Designing a minibinder against a bacterial glyoxalase

The target is a bacterial glyoxalase: MNQMLAVRSYLLVRRSHTMRIESLKYMLMVQDMDRAVAFYRDVVGLKVNSQSPMWSELAHGNAVVALHGGGNGDFNPTGLSVQVSDVESACAEIETGGGLIRKAPGNRPGEPIKLAELADPEGNGFMMSEYVG

The starting minibinder is: KKLTKEDLLEMVEVSLRHLYGGKVTKEEIAELIEKLKGIEELEEIAKEIKEFFEEHDLDFEEFANMVENAGFEFRPLLKR

Structure prediction before any mutation:
Amino acid sequence: MNQMLAVRSYLLVRRSHTMRIESLKYMLMVQDMDRAVAFYRDVVGLKVNSQSPMWSELAHGNAVVALHGGGNGDFNPTGLSVQVSDVESACAEIETGGGLIRKAPGNRPGEPIKLAELADPEGNGFMMSEYVG
Amino acid sequence: KKLTKEDLLEMVEVSLRHLYGGKVTKEEIAELIEKLKGIEELEEIAKEIKEFFEEHDLDFEEFANMVENAGFEFRPLLKR
Repeated sequence: MNQMLAVRSYLLVRRSHTMRIESLKYMLMVQDMDRAVAFYRDVVGLKVNSQSPMWSELAHGNAVVALHGGGNGDFNPTGLSVQVSDVESACAEIETGGGLIRKAPGNRPGEPIKLAELADPEGNGFMMSEYVG
Repeated sequence: KKLTKEDLLEMVEVSLRHLYGGKVTKEEIAELIEKLKGIEELEEIAKEIKEFFEEHDLDFEEFANMVENAGFEFRPLLKR
């Protein structure tokens, strides 16, 4: 057997299998866990996978939003983005449900999206978009 | 609102695992939690948590803020 080929094959296998991702979660700090869970469940429409006083998880398909208790309520831009079919209607629902509209939905010329900037009741900033095409 | 032992142990474990996980191992967290389970007095539990945070260069005031932001009375446990 050619030992040089065996060594090369071993090294290639080691490089390609050094990391295995088991899950991805987007974590938000929340001050009032029950209020935060209710917002993401009832207003945003995520499914509650688990809830406890300091840690809750909600999902849309494979996307998980994790909520960590102990947030201070201050504004915190997060980078979380939610795409919807009608951003104006969704923003109205968010505002009625306890969220804040920070920037109203708007087109950018030459781009196929309307984009709004919002905050949840806990102070976490997120974005909401609609593909318009 | 009134802090229970169970709530405090959950708070410290969740925070260590998800906020401070780069500075402590899963084994160190488990060891702390088992030690705390054997302590009945909340004041002693709070003191042990503070010592653990200091030993691992973790921000104990940040943790205390999070407990109080969640609506629990915590800092009075440390006034001995």

All structures and binding changes here are computed predictions, and none is confirmed by measurement.

1. Which way does binding move with p.Asn69Tyr in the binder? Neither way: predicted binding is about the same. Asn69, on helix 4, lies against target Gly70, Gly71 and Asn72 and hydrogen-bonds to the backbone of that Gly70. Tyrosine loses the bond but keeps the packing, so the bond may be dispensable, or the ring may compensate. The starting design remains the reference, the best design so far.

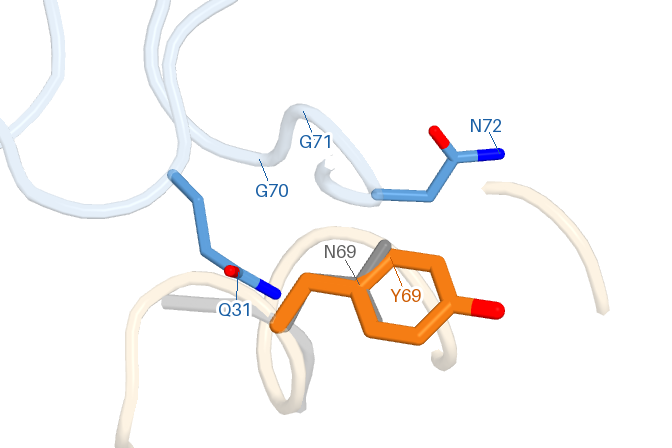
The p.Asn69Tyr edit beside target Gly70, Gly71 and Asn72, with the old side chain gray, the new one orange and target residues blue. Here and below, any dashes link polar atoms that lie close in one sampled model; a bond that most other predictions lack is treated as absent in the text.

2. Does p.Met66Asn give the target a stronger partner than the reference? No, a weaker one is predicted. Met66, on binder helix 4, rests against target Gly70, whereas the variant has no reliable placement. Asparagine is shorter and more polar, and probably covers this glycine less well. Met66 stays.

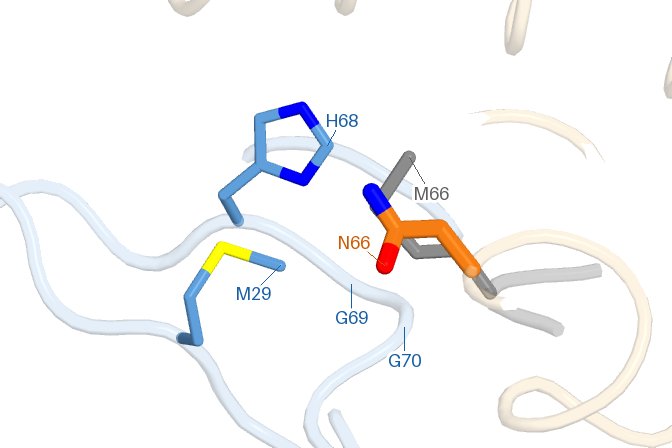
The p.Met66Asn edit near target Met29, His68, Gly69 and Gly70.

3. Would p.Met11Val with p.Leu19Val disrupt binding? Yes, modelled binding weakens, and both edits are dropped. On helix 1 of the reference, Met11 meets target Met54, and Leu19 meets target Met27 and His68. The variant's bound position is uncertain. Valine has less reach and suits a helix less well than either residue, which could matter at either site.

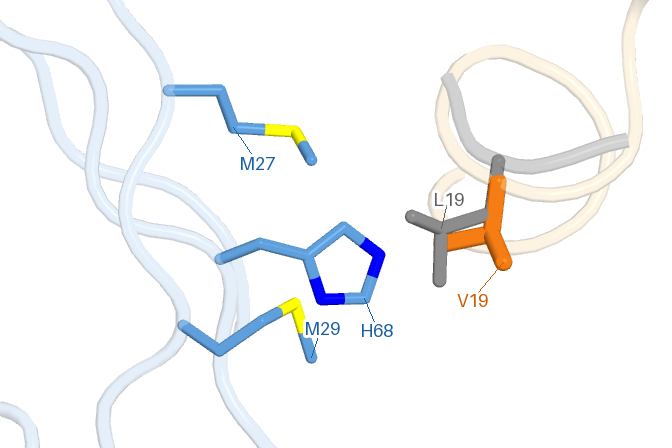
The p.Leu19Val edit near target Met27, Met29 and His68, with the variant laid onto the earlier design's pose.

4. Does pairing p.Leu19Phe with p.Asn69Val compromise recognition of the target? Yes, predicted recognition suffers, so the reference stands. A rigid ring replaces the leucine against target Met27 and His68, while valine cannot make the side-chain hydrogen bond to target Gly70. No dependable complex emerges to show which change is responsible.

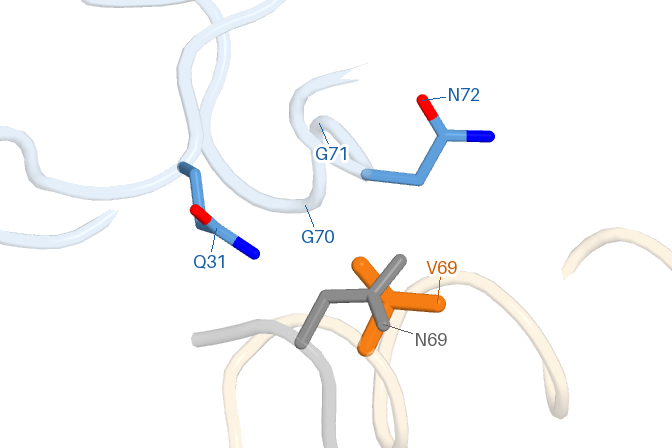
The p.Asn69Val edit beside target Gln31, Gly70, Gly71 and Asn72.

5. In which direction does p.Met11Phe take binding? Upward: predicted binding improves, and this variant becomes the reference. Where methionine packs against target Met54, phenylalanine also reaches target His68 and Gly69. Binder Phe72 gains contact with target Met54 as binder Val14 loses it. The broad aromatic ring appears to bridge neighbouring patches of the target better than the slender methionine does.

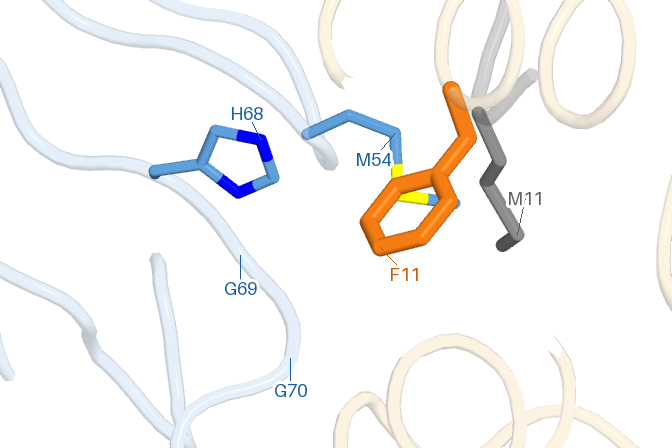
The p.Met11Phe edit among target Met54, His68, Gly69 and Gly70.

6. Could p.Asn69Pro make the binder a stronger partner? No, a far weaker one is expected, and Asn69 stays. The asparagine holds the target loop from Gly70 to Asn72, but the proline variant cannot be placed with confidence. Since tyrosine gives up the same hydrogen bond harmlessly, the likelier cause is distortion of helix 4 by proline, which lacks the backbone amide hydrogen a helix uses.

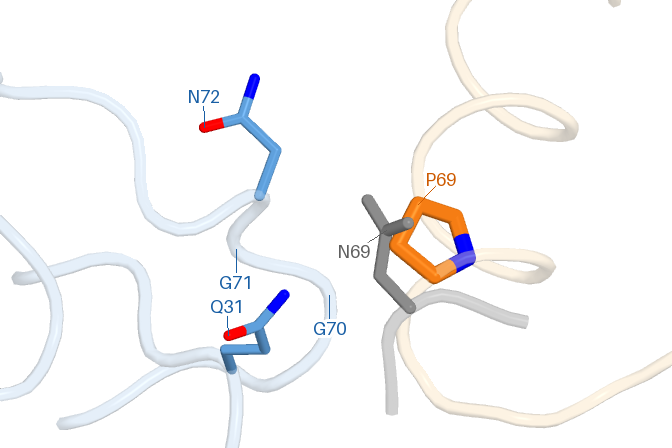
The p.Asn69Pro edit beside target Gln31, Gly70, Gly71 and Asn72.

7. Would p.Glu10Asp together with p.Leu19Ala disturb binding? Yes, computed binding falls sharply, and neither edit is kept. In the reference, Glu10 hydrogen-bonds to target Ser52, and Leu19 now lies against target Met29 and His68. Both edits shorten a side chain and may leave those partners out of reach, though the variant's placement is too doubtful to tell.

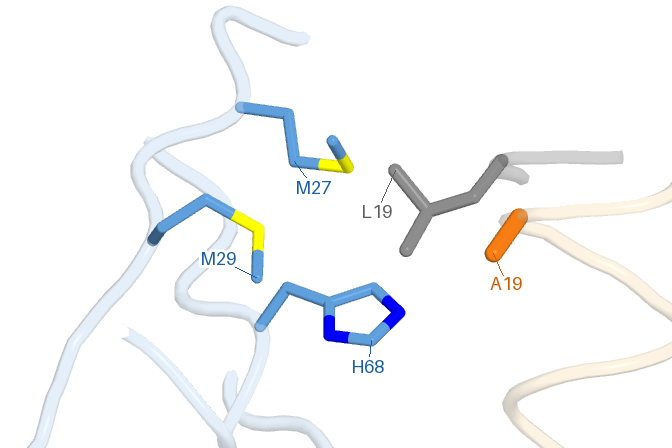
The p.Leu19Ala edit near target Met27, Met29 and His68.

8. Do p.Asp7Ile and p.His18Asn compromise recognition? No, predicted recognition improves, and both enter the reference. Binder Asp7 only grazes target Pro53 and Met54, whereas isoleucine settles against that proline. Binder position 18 keeps its contact with target Trp55, and binder Phe11 gains one with target Gly70. Offering the proline ring a hydrocarbon in place of a charge is a plausible benefit, but neither edit is tested alone.

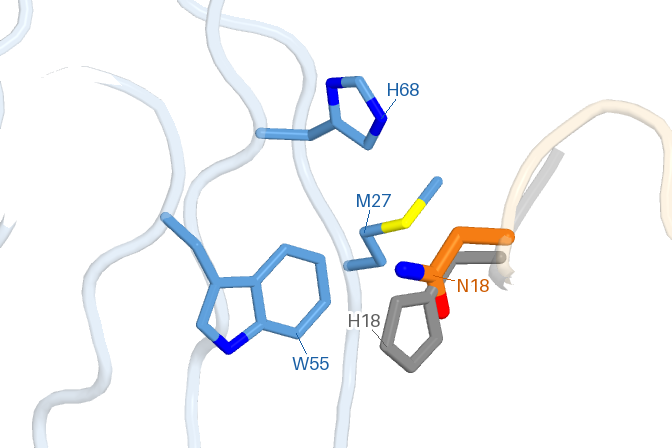
The p.His18Asn edit beside target Met27, Trp55 and His68.

9. Where does binding go with p.Phe11Tyr, p.Asn18Leu and p.Ala70Leu? Steeply downward in the prediction, so all three are discarded. In the reference, Phe11 covers target Met54, Gly69 and Gly70, Asn18 meets target Trp55, and Ala70 touches target Met54. The variant finds no convincing fit. A buried hydroxyl at 11, lost polarity at 18 or crowding at 70 could each contribute.

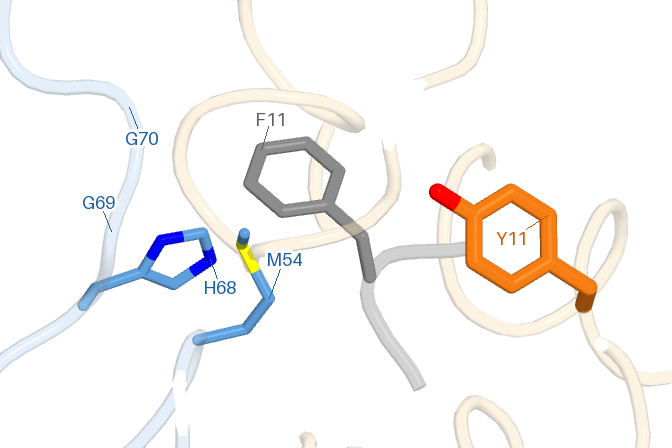
The p.Phe11Tyr edit near target Met54, His68, Gly69 and Gly70, with the variant laid onto the earlier design's pose.

10. Do p.Ser15Gly and p.Phe72Trp offer the target a stronger partner? No, the modelled partner is weaker, and the reference holds. Binder position 15 skims target His68 before and after. Phe72, in a binder loop, packs against target Met54, but tryptophan merely brushes target Pro53. Binder Phe11 loses target Gly69 and Gly70, although target Met54 gains a backbone hydrogen bond from binder Glu10 and packing from binder Val14. Lost aromatic packing, or a helix loosened by glycine, may outweigh those gains.

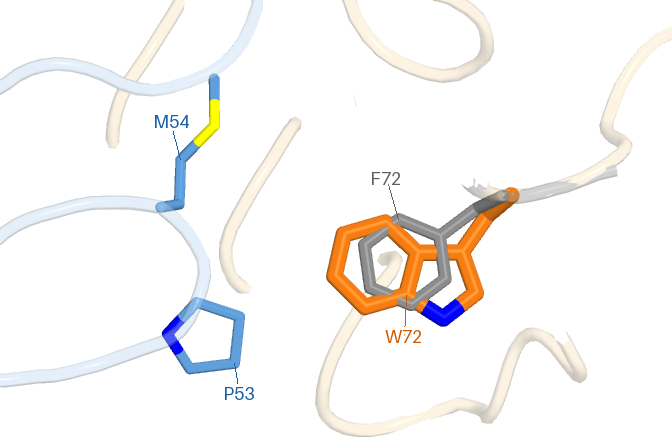
The p.Phe72Trp edit beside target Pro53 and Met54.

11. Would p.Phe11Val with p.Ala70Asp disrupt binding? Yes, severe disruption is predicted, and neither is retained. Both original residues touch target Met54, and binder Phe11 extends to target Gly69 and Gly70. With no trustworthy structure for the variant, we can only infer that valine leaves a gap, that aspartate puts a charge against a nonpolar patch, or both.

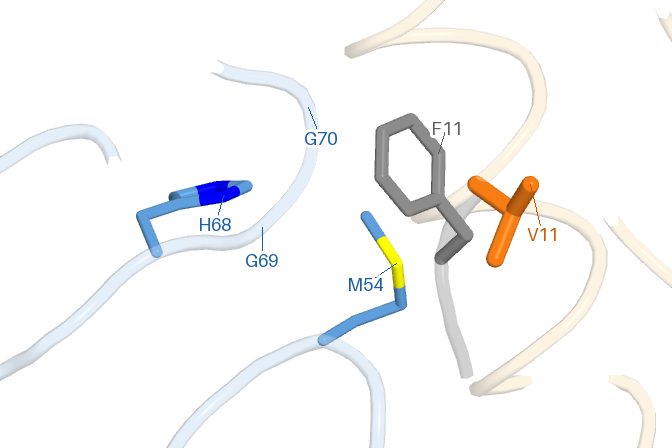
The p.Phe11Val edit among target Met54, His68, Gly69 and Gly70.

12. Is recognition compromised by p.Val14Trp and p.Asn18Leu? Yes, predicted recognition is much poorer, so the reference is unchanged. Binder Val14 and Asn18 sit a helical turn apart against target Trp55, with Val14 also touching target His68. The variant has no settled position. Tryptophan may be too large for the valine's space, but the leucine could also be at fault.

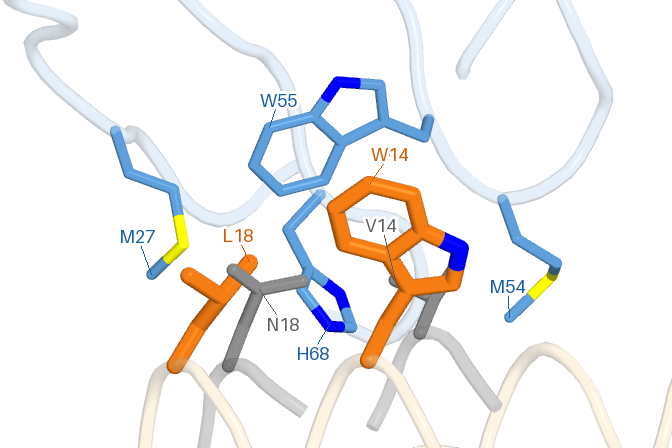
The p.Val14Trp and p.Asn18Leu edits near target Met27, Met54, Trp55 and His68.

13. Which way do p.Glu10Gln and p.Leu19Tyr shift binding? Upward: computed binding improves, and the pair joins the reference. Gln10 keeps the hydrogen bond to target Ser52 and the packing against target Met54, and adds a bond to that methionine's backbone. Tyr19, like leucine, lies against target Met29 and His68. Meanwhile binder Phe11 loses target Gly69 and Gly70, and binder Phe72 loses target Met54. The gain could come from the added bond or from an aromatic ring suiting its methionine and histidine neighbours.

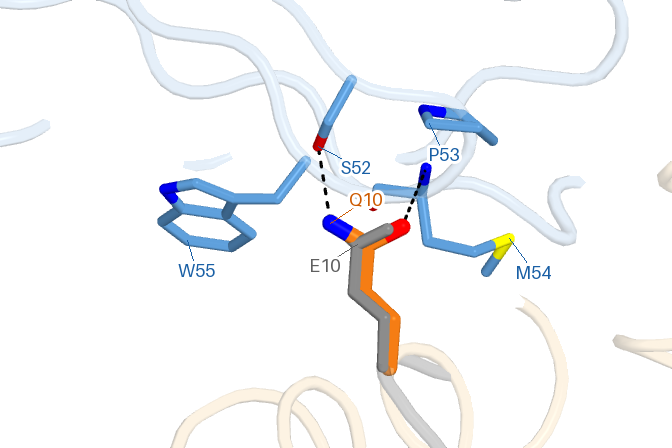
The p.Glu10Gln edit beside target Ser52, Pro53, Met54 and Trp55.

14. Is a binder with p.Met66Asn and p.Asn69Leu a stronger partner than the reference? No, it is predicted to be much weaker and is set aside. Both original residues hold helix 4 against the target loop around Gly70, and the variant lacks a credible docking position. Asparagine at 66 is already unfavorable alone in trial 2, and leucine at 69 may add to the cost.

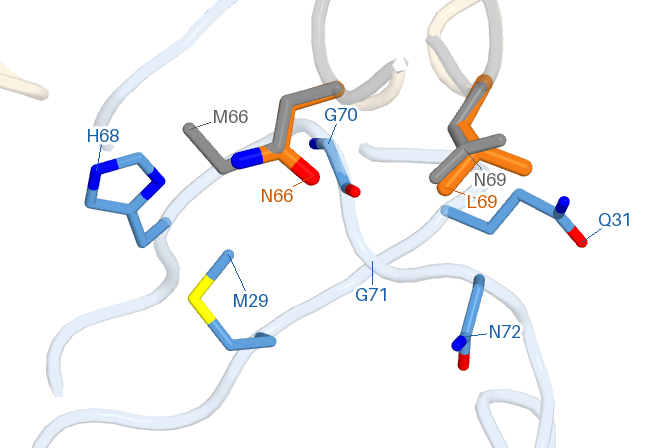
The p.Met66Asn and p.Asn69Leu edits near target His68, Gly70, Gly71 and Asn72, with the variant laid onto the earlier design's pose.

15. Would p.Asn18Phe plus p.Ala70Leu upset binding? Yes, expected binding drops greatly, and both are dropped with it. In the reference, Asn18 rests against target Trp55, while Ala70 lightly touches target Gln31, Met54 and Gly70. Either larger side chain might crowd the interface, but the variant's arrangement is too uncertain to reveal a clash.

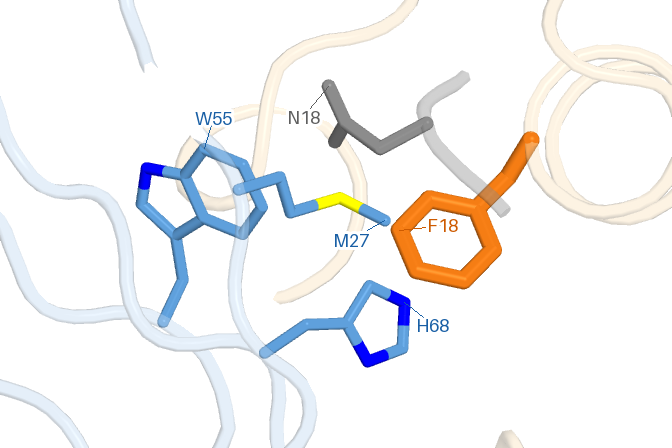
The p.Asn18Phe edit near target Met27, Trp55 and His68, with the variant laid onto the earlier design's pose.

16. Do p.Gln10Ala and p.Asn69Tyr impair recognition? Yes, heavily, according to the prediction, and the reference stays. Alanine cannot make glutamine's hydrogen bonds to target Ser52 and Met54, and tyrosine replaces the asparagine bonded to target Gly70. No reliable complex results. Because p.Asn69Tyr alone is neutral in trial 1, suspicion falls on position 10, although that test uses an earlier design.

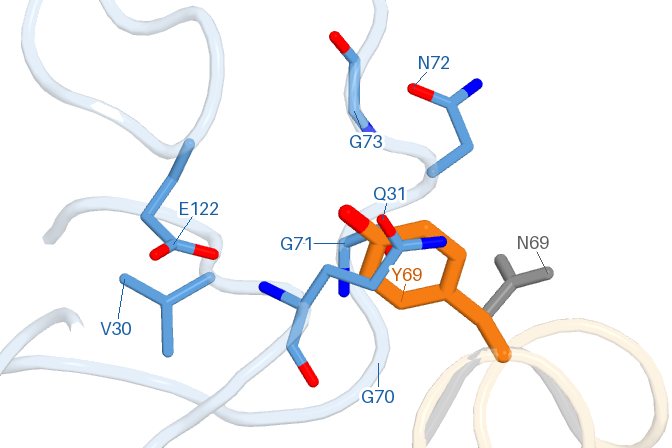
The p.Asn69Tyr edit near target Gln31, Gly70, Gly71 and Asn72, with the variant laid onto the earlier design's pose.

17. How does binding respond to p.Gln10Glu, p.Lys23Arg and p.Glu41Ser? Predicted binding rises, and all three pass into the reference. The restored Glu10 keeps the bond to target Ser52 and the packing against target Met54, but gives up the backbone bond. Binder Phe11 regains target Gly69 and Gly70, and binder Phe72 regains target Met54. Binder loop positions 23 and 41 make no lasting target contact before or after, so contacts do not explain any part they play. The recovered aromatic packing may help, but no single edit can claim the gain.

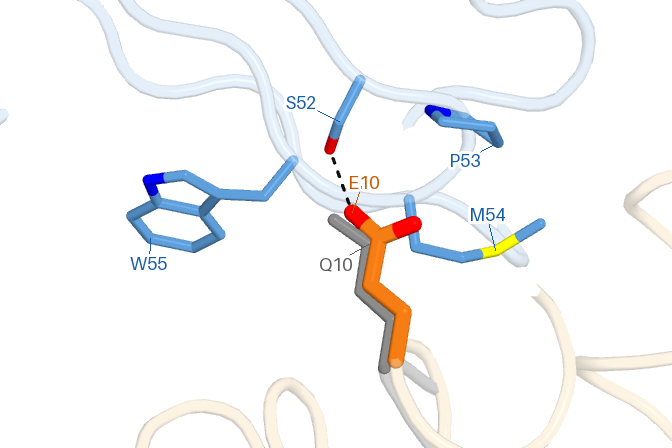
The p.Gln10Glu edit beside target Ser52, Pro53, Met54 and Trp55.

18. Does p.Ala70Trp give the target a stronger partner? No, a far weaker one is computed, and Ala70 stays. Alanine packs against target Met54, while tryptophan spreads over target Gln31, Pro53, Met54, Gly69 and Gly70. Yet binder Glu10 loses its bond to target Ser52, binder Phe72 leaves target Met54, and binder Phe11 trades target Gly70 for His68. The large ring seems to win its own contacts by displacing more useful ones.

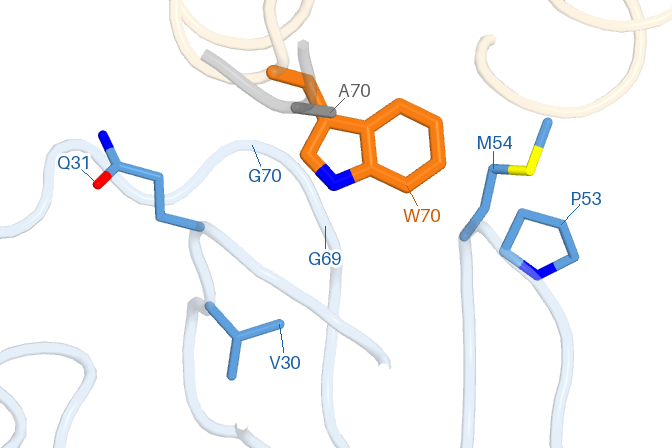
The p.Ala70Trp edit among target Gln31, Pro53, Met54, Gly69 and Gly70.

The best design overall comes from trial 17: KKLTKEILLEFVEVSLRNYYGGRVTKEEIAELIEKLKGIESLEEIAKEIKEFFEEHDLDFEEFANMVENAGFEFRPLLKR

It carries p.Asp7Ile, p.Met11Phe, p.His18Asn, p.Leu19Tyr, p.Lys23Arg and p.Glu41Ser. It is predicted to bind far better than the starting design, and its interface is modelled with confidence.

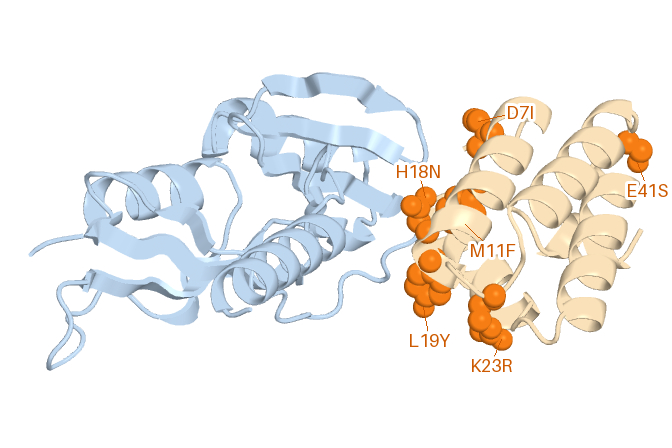
The whole final complex, with the target pale blue, the binder pale orange and side chains that differ from the start as orange spheres.

What, then, does this target want from a binder? On helix 1, the predictions favor phenylalanine at 11, spanning target Met54, Gly69 and Gly70, the only gain traced to a single edit. They also favor a long polar side chain at 10 to bond with target Ser52, and modestly sized Val14 and Asn18 against target Trp55. Nonpolar Ile7 near target Pro53 and aromatic Tyr19 against target Met29 and His68 belong to improved designs, though each arrives with another edit.

On helix 4 and the following loop, the predictions favor a long nonpolar Met66 against target Gly70, with a small Ala70 and an aromatic Phe72 against target Met54. Binder Asn69 suits the target's glycine-rich loop, and tyrosine there is tolerated in the starting design.

The predictions argue directly against asparagine at binder position 66, proline at 69 and tryptophan at 70. Less directly, combined edits warn against shortening 10, 11 or 19, adding hydrophobic bulk at 14 or 18, and placing leucine or aspartate at 70. Above all, they favor side chains that fit around target Met54 without pushing their neighbours out of place.